# Reading a Minibinder Interface on Dihydroneopterin Aldolase

The starting design is a 90-residue minibinder that lays its first strand alongside a strand of the target, with its second helix resting nearby. The target is 7,8-dihydroneopterin aldolase from a Chthoniobacterales bacterium, possibly just one domain of it. All structures and binding effects here come from computation, not measurement.

Target sequence: MSHPAEIGDAIHIQDLELAGRVGVPDEERAKPQRLTLSITIWPSGGFRQLDDELGKTVNYAEVCREVKHFVSGRTDRLIETLAEEIAAELLRRFPIAQVRLELRKFVLPDAKHVAVRITRPPAKK

Starting binder: NNYSSDRDAFNVLLFQPLEDGKVKVLVFFMRRVNGRWEVDEDEMVIDANDPDRREKILKMLEEIGGGYEKEVRAALDEIMDYLEEVRRAQ

Binder Asn11, Leu13 and Phe15 form backbone hydrogen bonds with target Gln14, His12 and Ala10, respectively. Between them, binder Val12 and Leu14 face a greasy target patch that includes Ile11, Phe47 and Tyr60. Every change below is made to the binder, starting from the running best.

## Variant 1

Q: What do Leu13→Met, Leu14→Phe, Arg73→Gln and Glu78→Val do together? Leu13 on the first strand and Glu78 on the second helix lie against target His12. Leu14 touches target Ile11, Phe47 and Leu50, while helical Arg73 has no lasting contact.

A: The variant ranks higher and becomes the running best. Met13 keeps the backbone bond, Met13 and Val78 both touch target His12, and Gln73 stays free. Phe14 trades target Leu50 for Tyr60. An aromatic ring may fill this patch better, though no single change can take the credit.

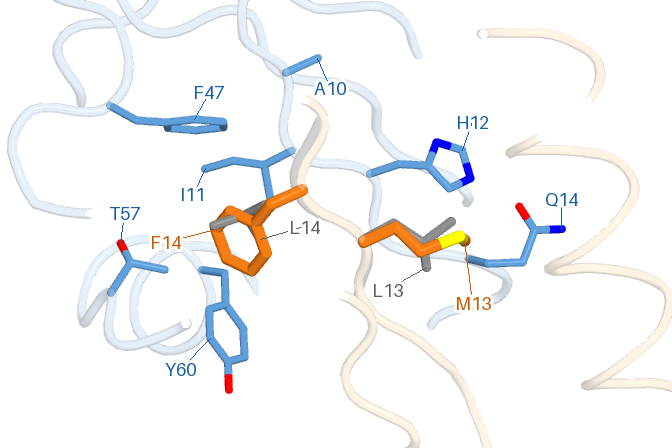
Leu14→Phe and Leu13→Met near target Ile11, His12, Phe47 and Tyr60, with old side chains gray, new ones orange and target residues blue. In every panel, a dashed line is a polar contact in that particular model; the description keeps to bonds found in a majority of the models.

## Variant 2

Q: How does Gln16→His fare? This first-strand glutamine starts out against target Leu50.

A: It is predicted to stabilize the complex, so His16 is carried forward. The histidine hydrogen-bonds to target Asp9 and rests on target Phe47. A polar ring probably suits this border between charged and greasy surface.

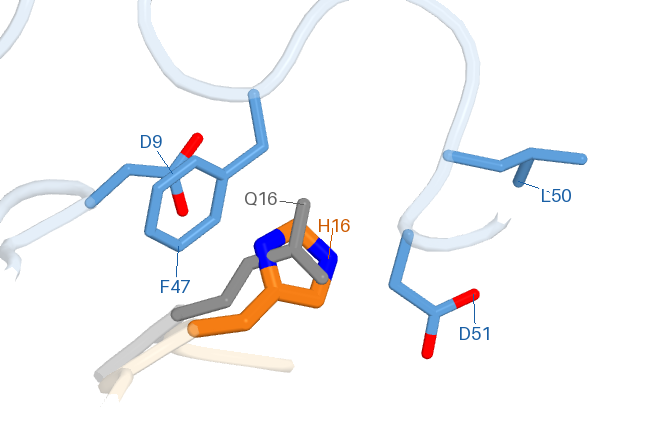
Gln16→His with target Asp9, Phe47, Leu50 and Asp51.

## Variant 3

Q: What follows from Asn2→Gln, in a loop position with no regular target contact?

A: The ranking is about level, and the running best stands. Gln2 only grazes target Lys31 and Pro32, and a salt bridge from binder Lys24 to target Asp51 disappears. Neither seems to matter much.

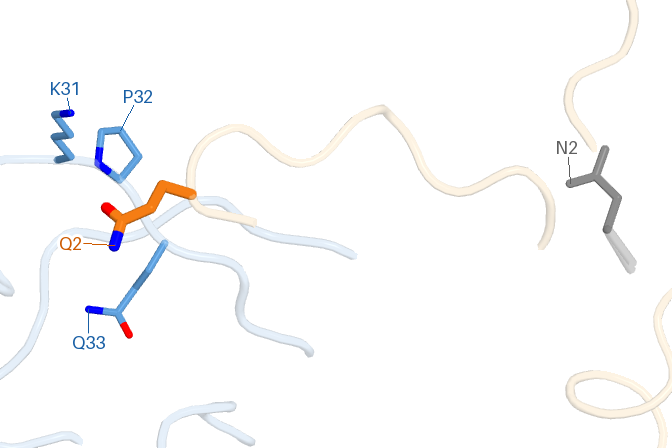
Asn2→Gln near target Lys31, Pro32 and Gln33, with the old binder overlaid on the new pose.

## Variant 4

Q: What about Phe14→Ala, His16→Glu, Lys70→Asp and Ala89→Arg? Phe14 touches target Ile11, Phe47, Leu54 and Tyr60, and His16 meets target Asp9 and Phe47. On the second helix, Lys70 has no steady partner and Ala89 touches target Ile7.

A: This set underperforms in silico. Ala14 and Glu16 retain only target Phe47, and Asp70 remains free. Arg89 adds a hydrogen bond to the backbone of target Ala5, while binder Tyr82 loses its bond to target Ile7. Lost packing and an acid near target Asp9 are plausible costs, but cannot be separated.

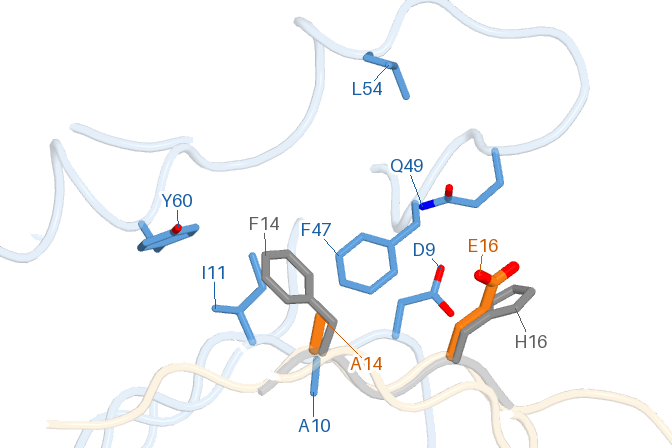
Phe14→Ala and His16→Glu with target Asp9, Ile11, Phe47 and Tyr60.

## Variant 5

Q: What is the effect of Tyr82→Val? From the second helix, Tyr82 leans on target Ile7 and hydrogen-bonds to the backbone of target Ile7 and Gly8.

A: The change is predicted to destabilize the complex. Val82 holds no stable contact, and binder His16 slips off target Phe47. Valine presumably lacks both the reach and the hydroxyl needed to hold this target loop.

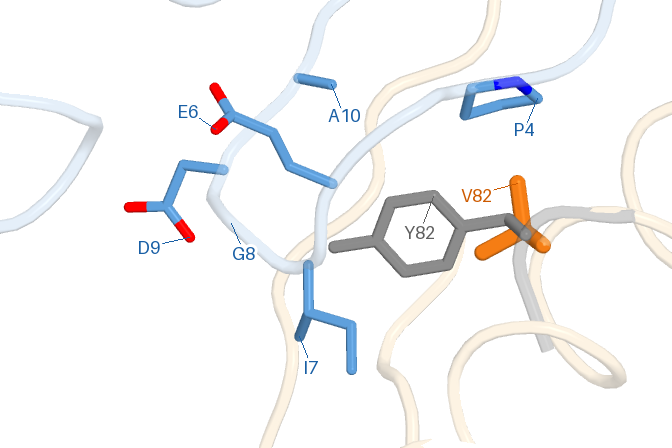
Tyr82→Val beside target Ile7, Gly8 and Asp9.

## Variant 6

Q: How do Val12→Leu, His16→Ile, Val78→Tyr and Ala89→Leu combine? Val12 touches target Ile13 and Tyr60, and His16 meets target Asp9 and Phe47. Val78 lies on target His12, and Ala89 on target Ile7.

A: The variant ranks far lower, and no reliable binding pose emerges. Three side chains grow, which may crowd the interface, and isoleucine cannot supply histidine's hydrogen bond. The individual effects remain unknown.

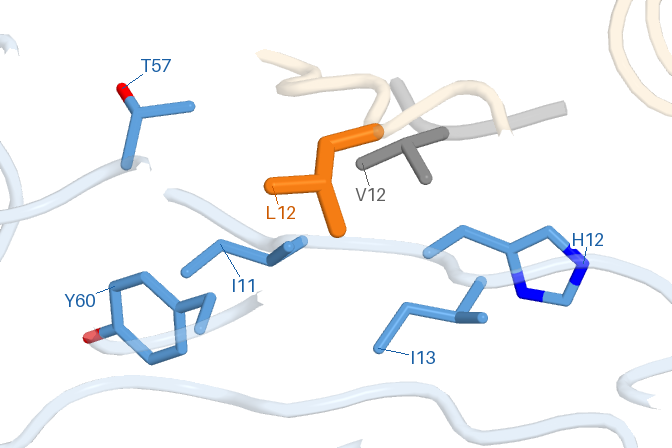
Val12→Leu with target Ile11, Ile13 and Tyr60.

## Variant 7

Q: What happens with Val12→Asp, Phe14→Ile, Val86→Ile and Ala89→Asp? Val12 and Phe14 cover the greasy patch around target Ile11, Ile13, Phe47 and Tyr60. On the helix, Val86 brushes target Ile7 and Ala89 rests on it.

A: The combination underperforms badly in silico, leaving its placement uncertain. Two acids replace side chains that face nonpolar surface, and burying charge is generally costly. Losing the ring at position 14 may add to that.

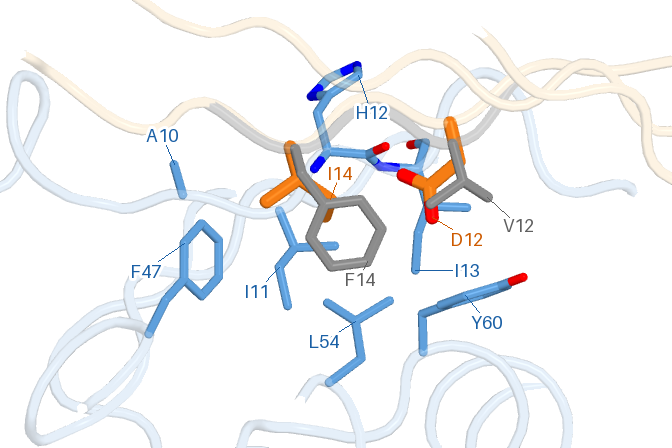
Phe14→Ile and Val12→Asp overlaid on the earlier pose, near target Ile11, Ile13, Phe47 and Tyr60.

## Variant 8

Q: Where do Val12→Ser, Pro17→Lys, Tyr82→Arg and Glu85→Gln lead? Val12 touches target Ile13 and Tyr60, and Pro17 ends the strand contact at target Gly8 and Asp9. Tyr82 bonds to the target loop at Ile7 and Gly8, and helical Glu85 sits near the like-charged target Glu6.

A: A large destabilization is predicted, with no dependable pose. Any relief of charge repulsion at position 85 is probably outweighed by disturbing three packing residues at once.

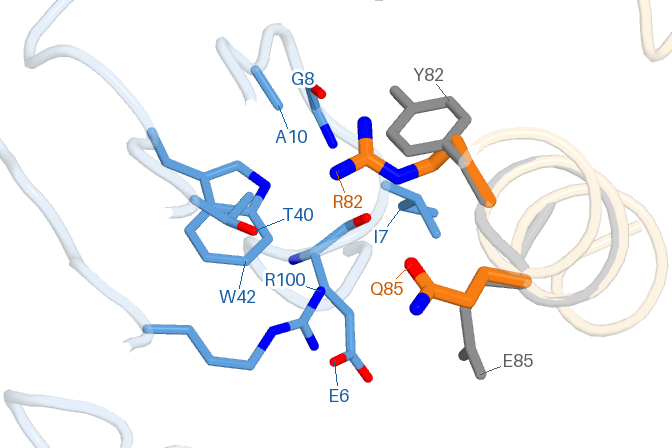
Tyr82→Arg and Glu85→Gln overlaid on the earlier pose, near target Glu6, Ile7 and Gly8.

## Variant 9

Q: What does Phe15→Pro do? This first-strand residue rests on target Ala10 and shares a backbone hydrogen bond with it.

A: The variant falls far below the running best and cannot be placed with confidence. Proline has no backbone NH and fits poorly within a strand, so it likely breaks the pairing with the target.

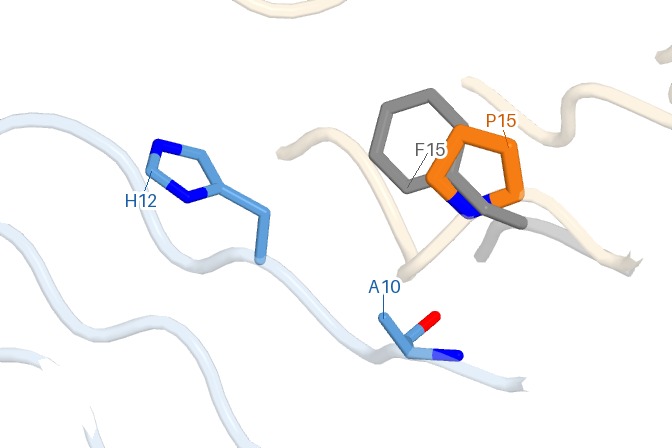
Phe15→Pro overlaid on the earlier pose, beside target Ala10 and His12.

## Variant 10

Q: How does Val12→Ala compare, given that valine touches target Ile13 and Tyr60?

A: It ranks lower. Ala12 keeps target Tyr60 but no longer reaches target Ile13, and a new contact from binder Met30 to target Tyr60 does not make up the difference. Alanine probably leaves the site underfilled and favors strands less than valine does.

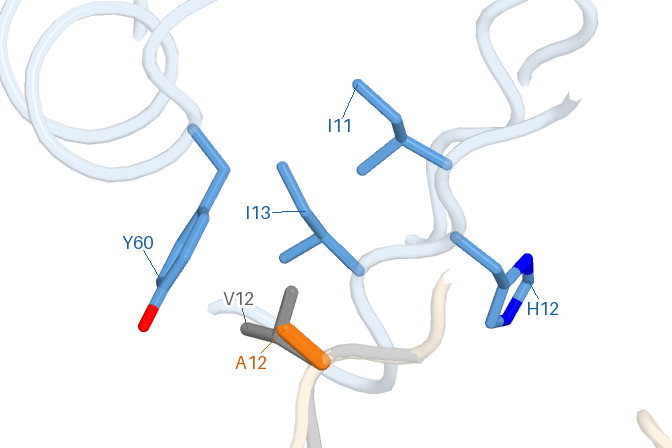
Val12→Ala with target Ile13 and Tyr60.

## Variant 11

Q: What comes of Arg7→Phe, Val12→Ile, Pro17→Arg and Val78→Asn? Arg7, in a loop, lies on target Glu17 near the like-charged target Arg34. Val12 touches target Ile13 and Tyr60, Pro17 target Gly8 and Asp9, and Val78 target His12.

A: The set is predicted to destabilize the complex greatly. Phe7 stays on target Glu17 but offers no complementary charge, and Ile12 loses target Ile13. Arg17 makes a backbone hydrogen bond to target Asp9, and Asn78 hydrogen-bonds to target His12. The new bonds evidently fail to compensate, though the contacts do not fully explain so large a drop.

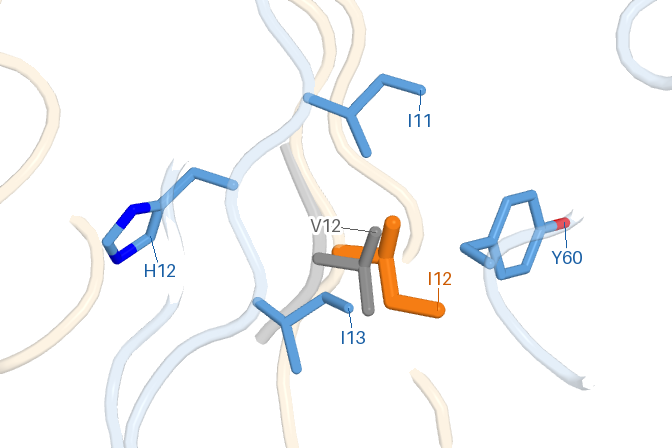
Val12→Ile with target Ile11, Ile13 and Tyr60.

## Variant 12

Q: How about Arg7→Leu, Phe10→Leu, His16→Pro and Val78→Ile? Arg7 rests on target Glu17, first-strand Phe10 on target Ile13, His16 on target Asp9 and Phe47, and Val78 on target His12.

A: It ranks much lower and has no trustworthy pose. Proline is a reasonable suspect, since it removes histidine's contacts and may distort the strand, but the other changes could contribute.

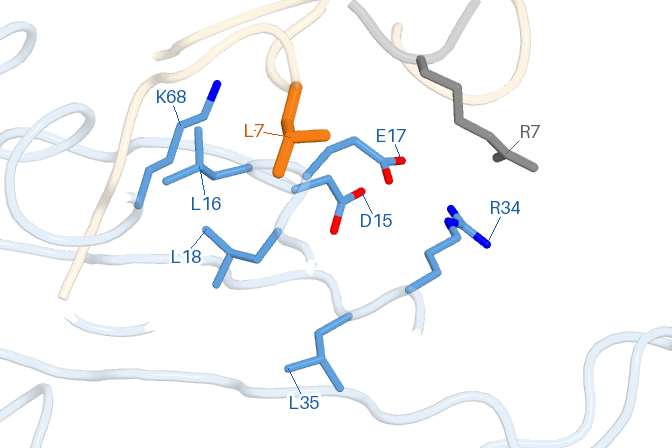
Arg7→Leu overlaid on the earlier pose, near target Asp15, Glu17 and Arg34.

## Variant 13

Q: What results from Phe28→Leu on the second strand? Phe28 touches target Tyr60 in the starting design but has no steady contact in the running best.

A: This variant outperforms in silico and takes over as the running best. Leu28 settles against target Tyr60, perhaps because a smaller side chain fits more easily alongside binder Phe14. The gain comes despite losing the bridge from binder Lys24 to target Asp51.

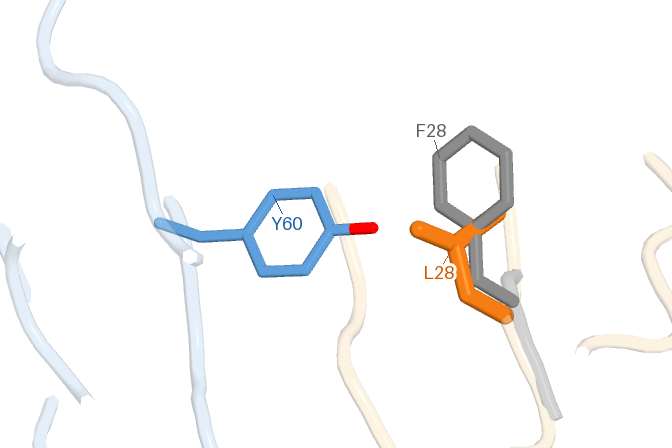
Phe28→Leu beside target Tyr60.

## Variant 14

Q: What does Val78→Met do where the second helix meets target His12?

A: The predicted stability is essentially unchanged, so valine stays. Met78 rests on the same histidine, suggesting that either nonpolar side chain serves.

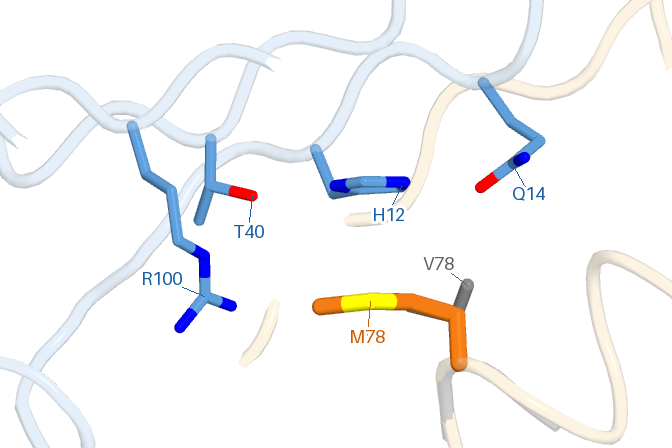
Val78→Met with target His12, Gln14, Thr40 and Arg100.

## Variant 15

Q: How does Glu85→Asp fare, with Glu85 lying near the like-charged target Glu6?

A: The two rank about equally, and glutamate is retained. Asp85 is still close to target Glu6, so any repulsion likely persists. Binder Arg7 loses its packing on target Glu17 without evident cost.

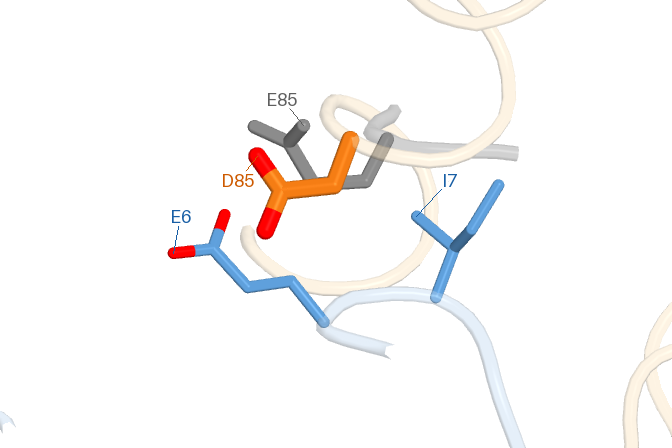
Glu85→Asp near target Glu6 and Ile7.

## Variant 16

Q: What is the effect of Phe14→His, where phenylalanine touches target Ile11, Phe47 and Tyr60?

A: It underperforms by a wide margin in silico. His14 touches the same three residues, so the contacts alone do not explain the result. The likely cost is burying a polar ring in a greasy site.

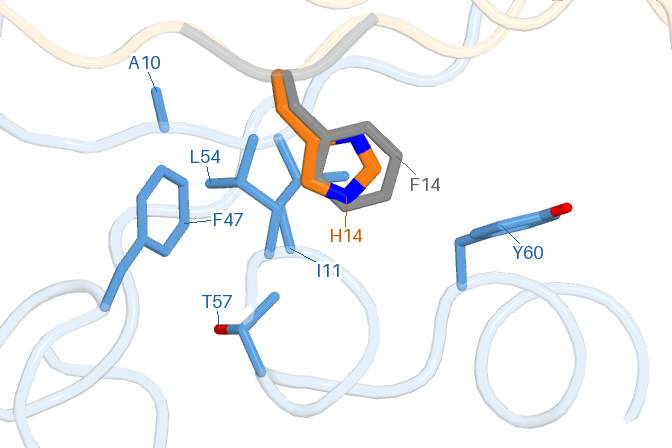
Phe14→His with target Ile11, Phe47 and Tyr60.

## Variant 17

Q: What happens with Met13→Arg? Met13 pairs its backbone with target His12 and lies against that residue.

A: The variant ranks far lower, with no credible pose. Arginine could in principle make the same backbone bond, so the trouble is probably a long, charged side chain where leucine and methionine both fit.

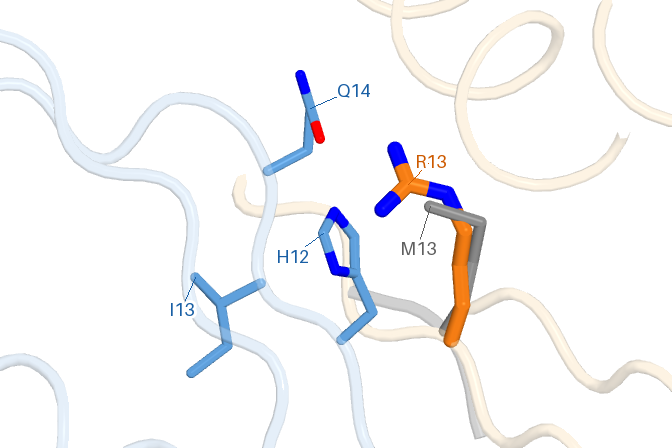
Met13→Arg near target His12, Ile13 and Gln14.

## The resulting design

Variant 13 is the best overall, ranking far above the start with a confidently predicted interface. It carries Leu13→Met, Leu14→Phe, Gln16→His, Phe28→Leu, Arg73→Gln and Glu78→Val.

Final binder: NNYSSDRDAFNVMFFHPLEDGKVKVLVLFMRRVNGRWEVDEDEMVIDANDPDRREKILKMLEEIGGGYEKEVQAALDVIMDYLEEVRRAQ

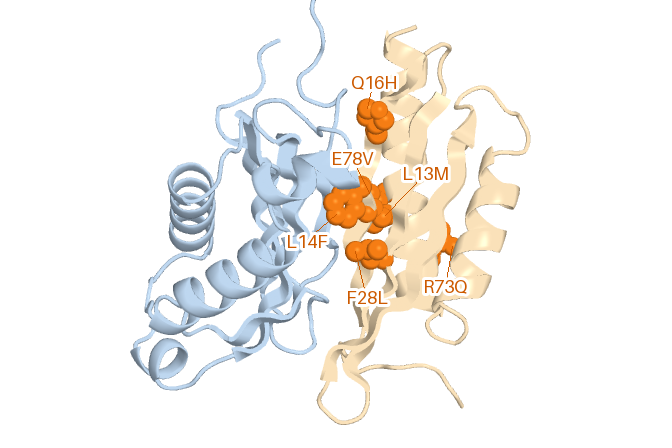
The final complex, with the target pale blue, the binder pale orange and side chains that differ from the start as orange spheres.

## What this target wants

The predictions favor an unbroken binder strand whose positions 11, 13 and 15 pair with target Gln14, His12 and Ala10. Nonpolar side chains cover the patch of target Ile11, Ile13, Phe47 and Tyr60, with valine at binder position 12, phenylalanine at 14 and leucine at 28.

Around that core, they favor histidine at 16 to span target Asp9 and Phe47, tyrosine at 82 to reach the target backbone at Gly8, and uncharged, greasy side chains at 13 and 78 against target His12. Binder Arg7 forms salt bridges with target Asp15 and Glu17 in the final model, though its contribution is never tested alone.

The predictions argue against proline within the paired strand, a polar ring at 14, arginine at 13, and shrinking the side chain at 12 or 82.